# Fitting a minibinder to a Pseudomonas glyoxalase-family protein

How does a small protein grip a surface that is mostly comfortable in water? The target here, a glyoxalase/bleomycin resistance protein/dioxygenase from Pseudomonas, presented a pair of leucines amid acidic, basic and amide side chains. Covering leucines is favorable, but polar groups that lose their water need new partners in return.

Every structure and outcome below came from computation, and nothing was measured.

Target sequence: MSIKAIPEDFHTVTVYLGVHDGNAAIDFYKRAFNAREEFRLDRPDGRVGHAELYIGDTRIMLSEPCDEGALSSPVLTPTADCSHKATVGLHLYVENVDLTYELVTDEEDVVVVSGLKDQFYGDRSFTLCDPFGHLWFISSHKEDVSAEEIKARAQRLFQGHDREL

Starting binder, 91 residues: GEEEAEKTIEQIKRDYEAVKKQSKHEIEKYPPEKQVRFVKAAARFAKKQMEKYTPRQKEVAKEGLAEIAKMYEEAGNEEAAKILRDVIEEN

Predicted complex (target, then binder):
């Protein structure tokens, strides 16, 4: 068998998260999102140099920023409050979004940005900022809505057909 | 209505199948005290949902909780099992 340029256990695009505390982040993702640690490399000082987790069927990477005494890292860690400057959100489908909501609201330093609600496009979802500043849109699929019906619902909403909102 | 109540019954069954699936993972991967953390969250979920349920819907939810409590009992986590049994008895 030849070496595969794209390893089988990775999707072509993999999220790579910068976190200020790699050990705490791994523990948090295990508790909140049922993550499974797949691989890690520790730096000599015990900080996480690199880690890879599975959340469901998806492998993600994370690391702490490199600090003094080494080449500087251009990666900025997001602010813990997920200020309006966030440029990326991670969407996560879960089996039961109401259960996930109870799990994450039990965690310290989680900020619920938008509470649980049924969306017009058939998902039930909420949005959180995790303790490391990453923005998550967390959903369970509740209703199969055709692309045409989604567009029709969105048009009615944008045109003010739901004025009591 | 009666049709809406039947759709809610199917949703309740799916909800507790999801909790059951997660419970299998918790038992396989985590020590008993971390399993209790998950079960406390599941208990809060169940209590909040049952506040809105009819007696029949509560019965279905309690059946689901009983199955999950038995899983923790068989895994040797009596604290987790008791939390779920208490939800059944209190609602």
């Amino acid at each position: 068998m030849s070496i595969k340029a794209i390893p089988e256990d990775f999707h072509t695009v993999t999220v790579y998260l910068g976190v200020h505390d790699g050990n705490a982040a791994i523990d948090f993702y295990k508790r909140a999102f049922n993550a499974r640690e797949e691989f890690r490399l520790d730096r000599p000082d015990g900080r996480v140099g690199h880690a890879e987790l599975y959340i469901g069927d998806t492998r993600i990477m994370l690391s702490e920023p490199c600090d003094e005494g080494a080449l500087s890292s251009p990666v900025l860690t997001p602010t813990a409050d997920c200020s309006h400057k966030a440029t990326v959100g991670l969407h996560l489908y879960v089996e039961n979004v109401d259960l996930t909501y109870e799990l994450v609201t039990d965690e310290e330093d989680v900020v619920v940005v938008s509470g649980l609600k049924d969306q017009f496009y058939g998902d039930r979802s909420f949005t959180l900022c995790d303790p490391f500043g990453h923005l998550w849109f967390i959903s369970s699929h509740k209703e199969d809505v055709s692309a045409e019906e989604i567009k029709a619902r969105a048009q009615r909403l944008f045109q003010g057909h739901d004025r009591e909102l | 209505g009666e049709e809406e109540a039947e759709k809610t019954i199917e949703q309740i069954k799916r909800d507790y199948e999801a909790v059951k699936k997660q419970s299998k993972h918790e038992i396989e991967k985590y020590p008993p005290e971390k399993q209790v953390r998950f079960v406390k969250a599941a208990a809060r979920f169940a209590k909040k949902q049952m506040e809105k349920y009819t007696p029949r819907q509560k019965e279905v939810a309690k059946e689901g909780l009983a199955e999950i409590a038995k899983m923790y009992e068989e895994a040797g986590n009596e604290e987790a099992a008791k939390i779920l049994r208490d939800v059944i008895e209190e609602n």

In the starting model, the binder's second helix laid Phe38, Ala41 and Phe45 across the patch formed by target Leu99 and Leu103, while its Arg37, Arg44 and Lys48 paired with nearby acids. The first helix reached target Glu95, Asn96 and Asn34. Each candidate was built on the incumbent, the best design up to that point.

## 1. Isoleucine at position 18

With isoleucine in place of Ala18, predicted binding improved over the starting design. In the binder's first helix, alanine had rested against target Glu95. Isoleucine kept that contact and also reached target Leu99, as did binder Val19. Better cover for the leucine probably outweighed the losses elsewhere, which included binder His25's hydrogen bond to target Asn34. This candidate became the incumbent.

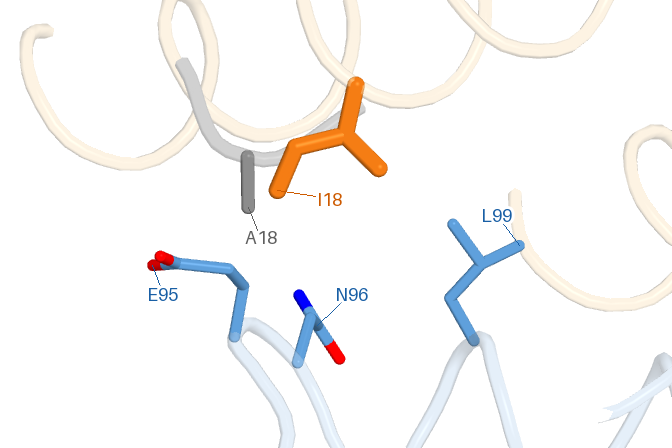
Isoleucine (orange) in place of binder Ala18 (gray), with target Glu95, Asn96 and Leu99 in blue. Here and below, any dashes link polar atoms that lie close in one sampled model; only those that persist from model to model count as bonds in the text.

## 2. Leucine at position 41

Leucine in place of Ala41 came next, and the result was modelled as a far looser binder than the incumbent. The alanine, on the second helix, had sat against target Glu102 and Leu103. With leucine, no reliable bound arrangement emerged, which suggested too little room there for a larger side chain.

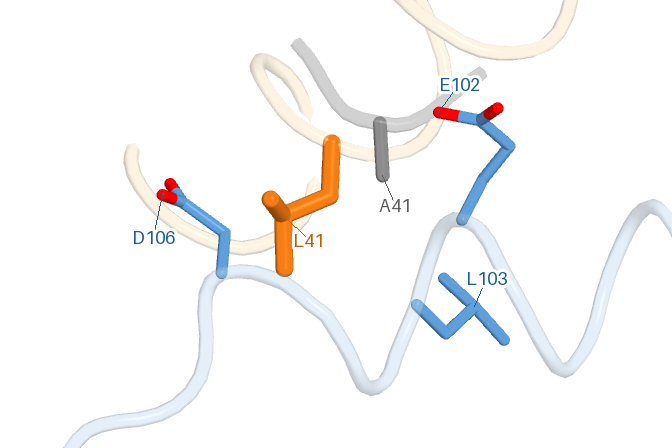
Leucine in place of binder Ala41, with target Glu102, Leu103 and Asp106.

## 3. Isoleucine at position 41

The sequence containing isoleucine in place of Ala41 was predicted to bind much more loosely. Again the binder could not be placed with confidence. Isoleucine branches closer to the backbone than leucine but is the same size, so bulk against target Glu102 and Leu103 was the likely shared problem.

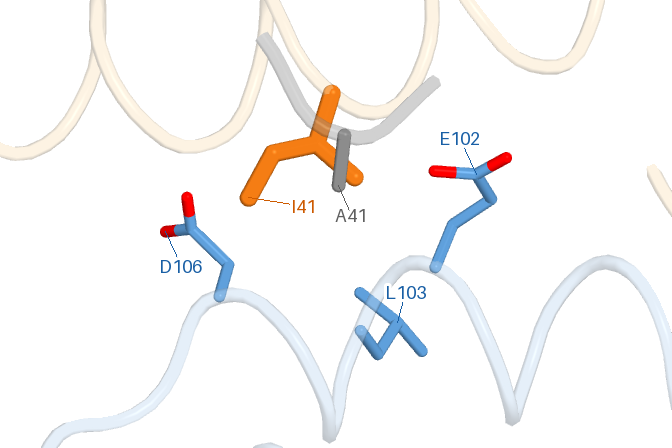
Isoleucine in place of binder Ala41, with target Glu102, Leu103 and Asp106.

## 4. Positions 8, 30 and 34

This candidate had isoleucine in place of Thr8 and phenylalanine in place of both Tyr30 and Lys34. Its computed affinity came out ahead of the incumbent's.

Binder Lys34, on the second helix, had held a positive charge near target Arg31, whereas phenylalanine lay against that arginine. The binder's loop residue 30 only grazed the target in either form, and residue 8 made no lasting contact. Binder Gln22 and His25 also regained hydrogen bonds to target Asn34. Trading repulsion for packing was a plausible explanation, though no substitution was tested alone. All three were carried forward.

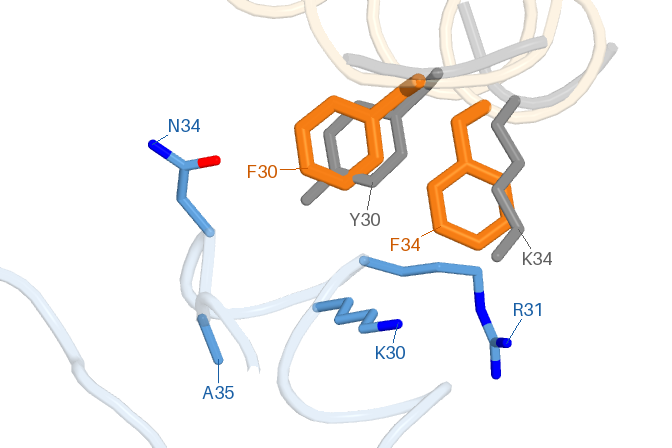
Phenylalanines in place of binder Tyr30 and Lys34, with the old binder laid onto the new pose beside target Lys30, Arg31, Asn34 and Ala35.

## 5. Valine at position 42

With valine in place of Ala42, predicted binding deteriorated. Both side chains merely brushed target Leu99 from the second helix, so the extra carbons bought no real packing. Binder His25 lost its hydrogen bond to target Asn34, but the contacts at position 42 itself did not explain the decline.

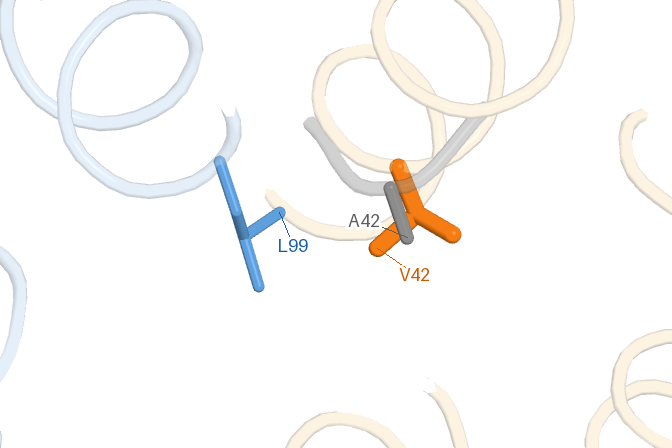
Valine in place of binder Ala42, with target Leu99.

## 6. Positions 18, 34 and 37

Histidine in place of Ile18, aspartate in place of Phe34 and tyrosine in place of Arg37 gave a binder expected to be far looser than the incumbent. No convincing complex was found. The original residues had supplied packing on target Glu95 and Arg31 and, through binder Arg37, salt bridges to target Asp106 and Glu107. Any of these losses could have mattered.

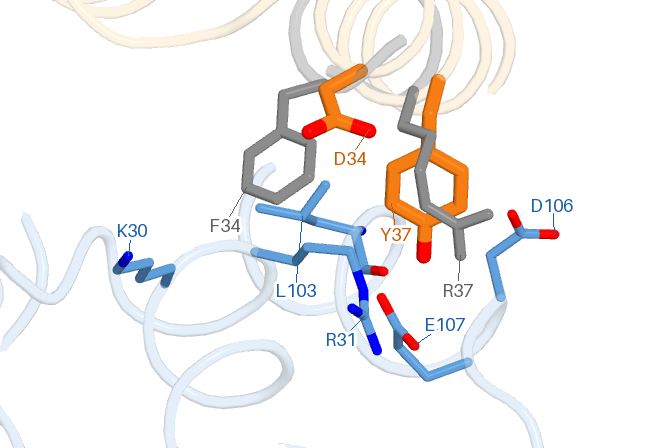
Tyrosine in place of binder Arg37 and aspartate in place of Phe34, laid onto the earlier design's pose beside target Lys30, Arg31, Leu103, Asp106 and Glu107.

## 7. Positions 37, 42 and 44

The sequence with lysine in place of Arg37 and leucine in place of both Ala42 and Arg44 was predicted to bind far more loosely. Its position on the target was uncertain. Lysine preserved the charge at binder position 37, but leucine could not reproduce Arg44's salt bridges to target Glu102 and Asp106. That loss was a reasonable suspect, although the other substitutions may have contributed.

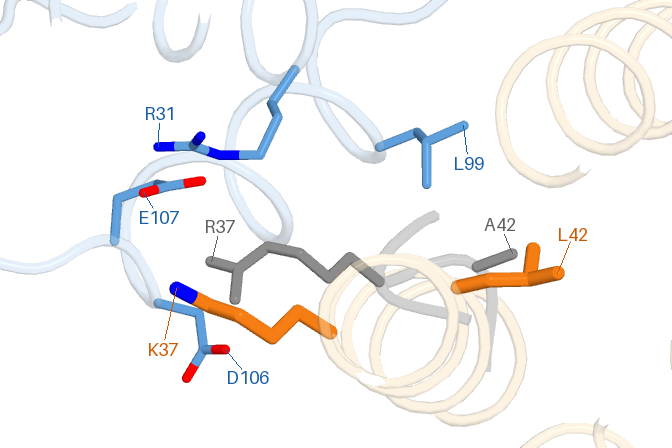
Lysine in place of binder Arg37 and leucine in place of Ala42, with target Arg31, Leu99, Asp106 and Glu107.

## 8. Tyrosine at position 15

With tyrosine in place of Asp15, computed affinity came out far behind. The aspartate, on the first helix, had formed a hydrogen bond with target Asn96, and the candidate had no dependable pose. Tyrosine can form hydrogen bonds too, but its ring puts the hydroxyl much farther out, probably too far for the same partnership.

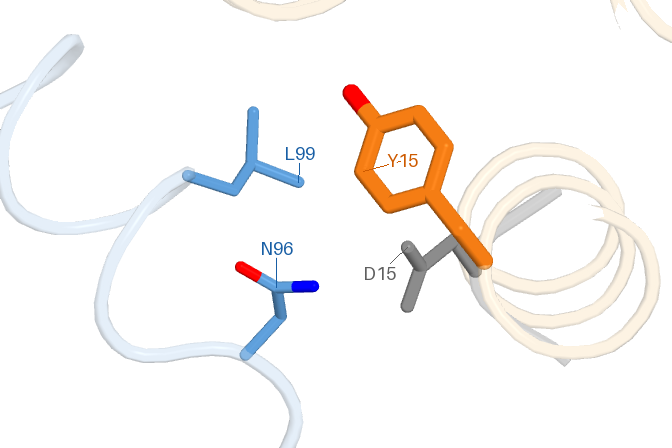
Tyrosine in place of binder Asp15, with target Asn96 and Leu99.

## 9. Positions 25, 41 and 48

With glutamine in place of His25, lysine in place of Ala41 and tyrosine in place of Lys48, predicted binding deteriorated sharply. The binder found no trustworthy placement. The substitutions altered a hydrogen-bond partner of target Asn34, put a long chain where alanine had fitted, and removed a salt bridge to target Glu102. This candidate could not separate those effects.

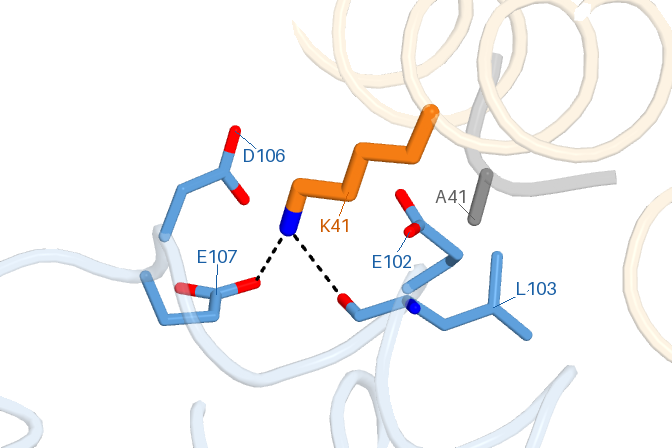
Lysine in place of binder Ala41, with target Glu102, Leu103, Asp106 and Glu107.

## 10. Positions 7, 34 and 87

Glutamate in place of Lys7, lysine in place of Phe34 and leucine in place of Val87 produced a looser binder in the model. Binder positions 7 and 87 had no consistent contact with the target before or after. At position 34, packing on target Arg31 gave way to neighboring positive charges, and binder Gln22 lost its hydrogen bond to target Asn34. This supported the reading of candidate 4 without proving it.

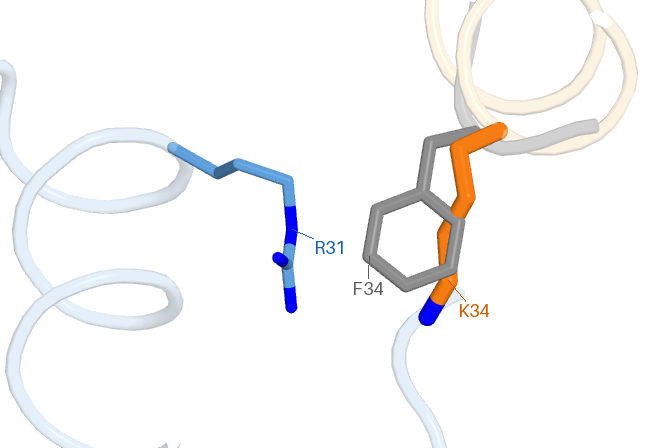
Lysine in place of binder Phe34, with the old binder laid onto the new pose beside target Arg31.

## 11. Positions 15, 34 and 38

The sequence carrying leucine in place of Asp15, tyrosine in place of Phe34 and glutamine in place of Phe38 was expected to bind much more loosely. No well-defined complex emerged. Leucine's side chain could not hydrogen-bond to target Asn96, and polar glutamine was probably a poorer cover for target Leu99 than phenylalanine. The effect of tyrosine beside target Arg31 remained unknown.

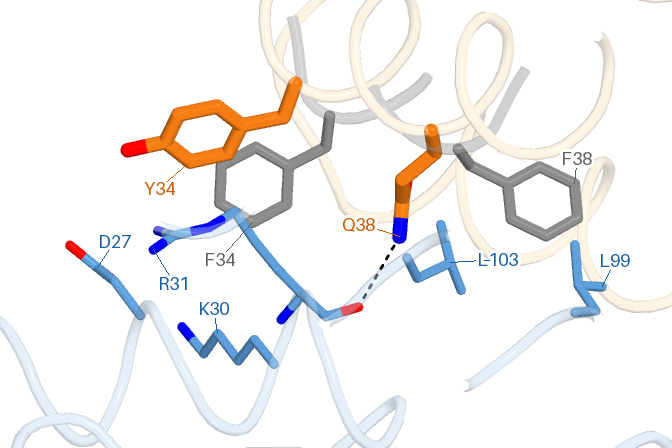
Tyrosine in place of binder Phe34 and glutamine in place of Phe38, with target Asp27, Lys30, Arg31, Leu99 and Leu103.

## 12. Valine at position 44

With valine in place of Arg44, modelled affinity fell far behind the incumbent's. From the second helix, arginine had packed against target Glu102 and Asp106, formed salt bridges with both, and donated a hydrogen bond to the Glu102 backbone. Valine retained only the packing on Glu102. As a lone substitution, it was good evidence that arginine's reach and charge suited this acidic stretch.

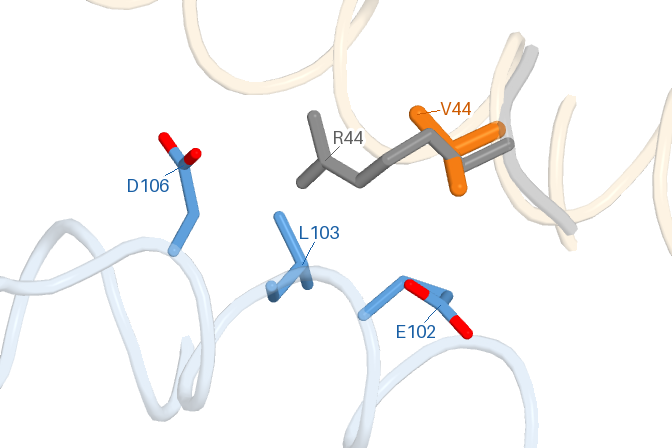
Valine in place of binder Arg44, with target Glu102, Leu103 and Asp106.

## 13. Lysine at position 41

With lysine in place of Ala41, this time alone, predicted binding worsened. Lysine gained a salt bridge to target Glu107 and a hydrogen bond to the backbone of target Leu103, but the binder shifted. Despite new contacts along its first helix, it lost its hydrogen bonds to target Asn34 and the packing of its Phe34 on target Arg31. Making room for lysine apparently cost more than the new contacts returned.

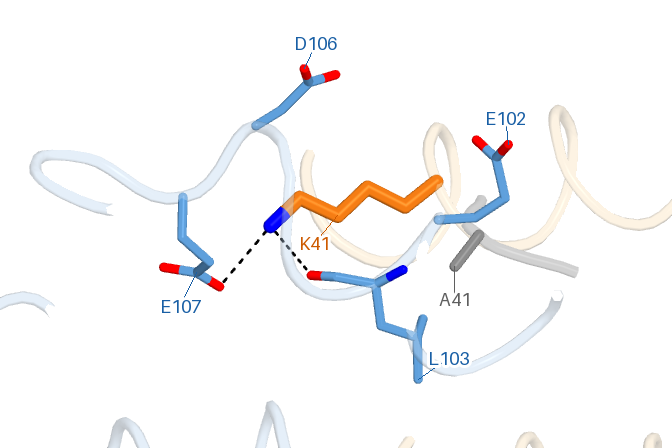
Lysine in place of binder Ala41, beside target Glu102, Leu103, Asp106 and Glu107.

## 14. Tyrosine at position 25

Tyrosine in place of His25 yielded a binder computed to be looser than the incumbent. The histidine, on the first helix, had hydrogen-bonded to target Asn34, while tyrosine leaned on target Asn34 and Arg36 without that bond. The larger ring may have been a poorer match for this polar edge.

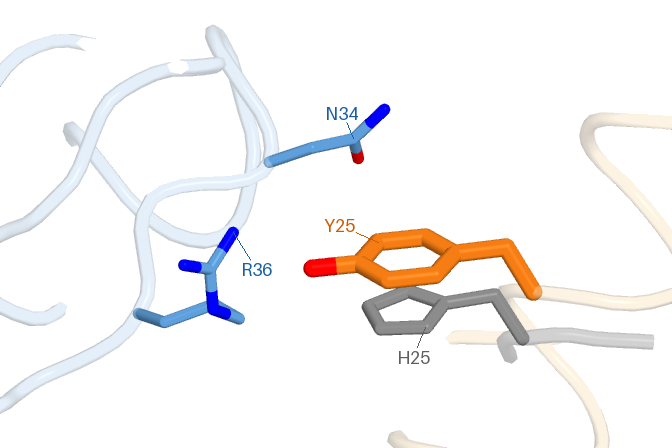
Tyrosine in place of binder His25, with target Asn34 and Arg36.

## 15. Positions 26, 39 and 57

The sequence with methionine in place of Glu26, alanine in place of Val39 and asparagine in place of Gln57 was predicted to bind far more tightly. None of these positions, on the first, second and third helices respectively, touched the target steadily before or after.

Elsewhere, binder Val19 settled on target Leu99 and binder Phe30 on target Arg31. Losses included binder His25's hydrogen bond to target Asn34 and binder Arg44's salt bridge to target Asp106. The contacts did not explain so large a gain, which may have reflected how the binder's own helices fitted together. All three substitutions were kept.

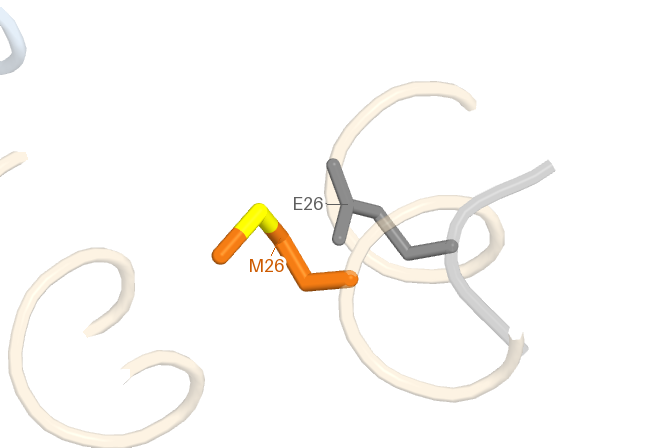
Methionine in place of binder Glu26, with no target residue near enough to draw.

## What this target wants from a binder

Candidate 15 was the best design overall, with a confidently modelled interface and far better predicted binding than the start. It had accumulated Ile8, Ile18, Met26, Phe30, Phe34, Ala39 and Asn57.

Final sequence: GEEEAEKIIEQIKRDYEIVKKQSKHMIEKFPPEFQVRFAKAAARFAKKQMEKYTPRNKEVAKEGLAEIAKMYEEAGNEEAAKILRDVIEEN

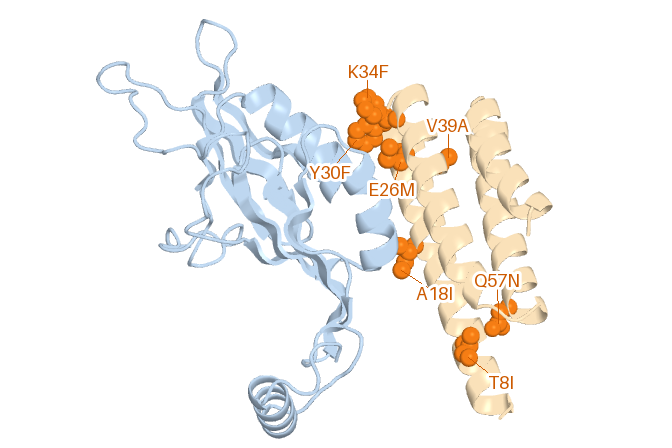
The final complex, with the target in pale blue, the binder in pale orange and side chains that differ from the start as orange spheres.

The predictions favored a nonpolar center, with binder Val19, Phe38 and Phe45 covering target Leu99 and binder Ile18 resting on target Glu95 and Asn96. Beside target Arg31, they favored designs with phenylalanine at binder positions 30 and 34, though neither was tested alone.

Around that center they favored matched polar partners. The clearest were the long, positive Arg44 against target Glu102 and the short hydrogen-bond acceptor Asp15 against target Asn96. Binder Lys21, Arg37 and Lys48 supplied further salt bridges, and binder Gln22 hydrogen-bonded to target Asn34.

On the binder, the predictions argued against enlarging Ala41 or Ala42, putting tyrosine at position 15 or 25, making position 44 short and nonpolar, and, less certainly, placing lysine at position 34. They also suggested looking beyond the interface, since a large predicted gain came from residues with no steady hold on the target.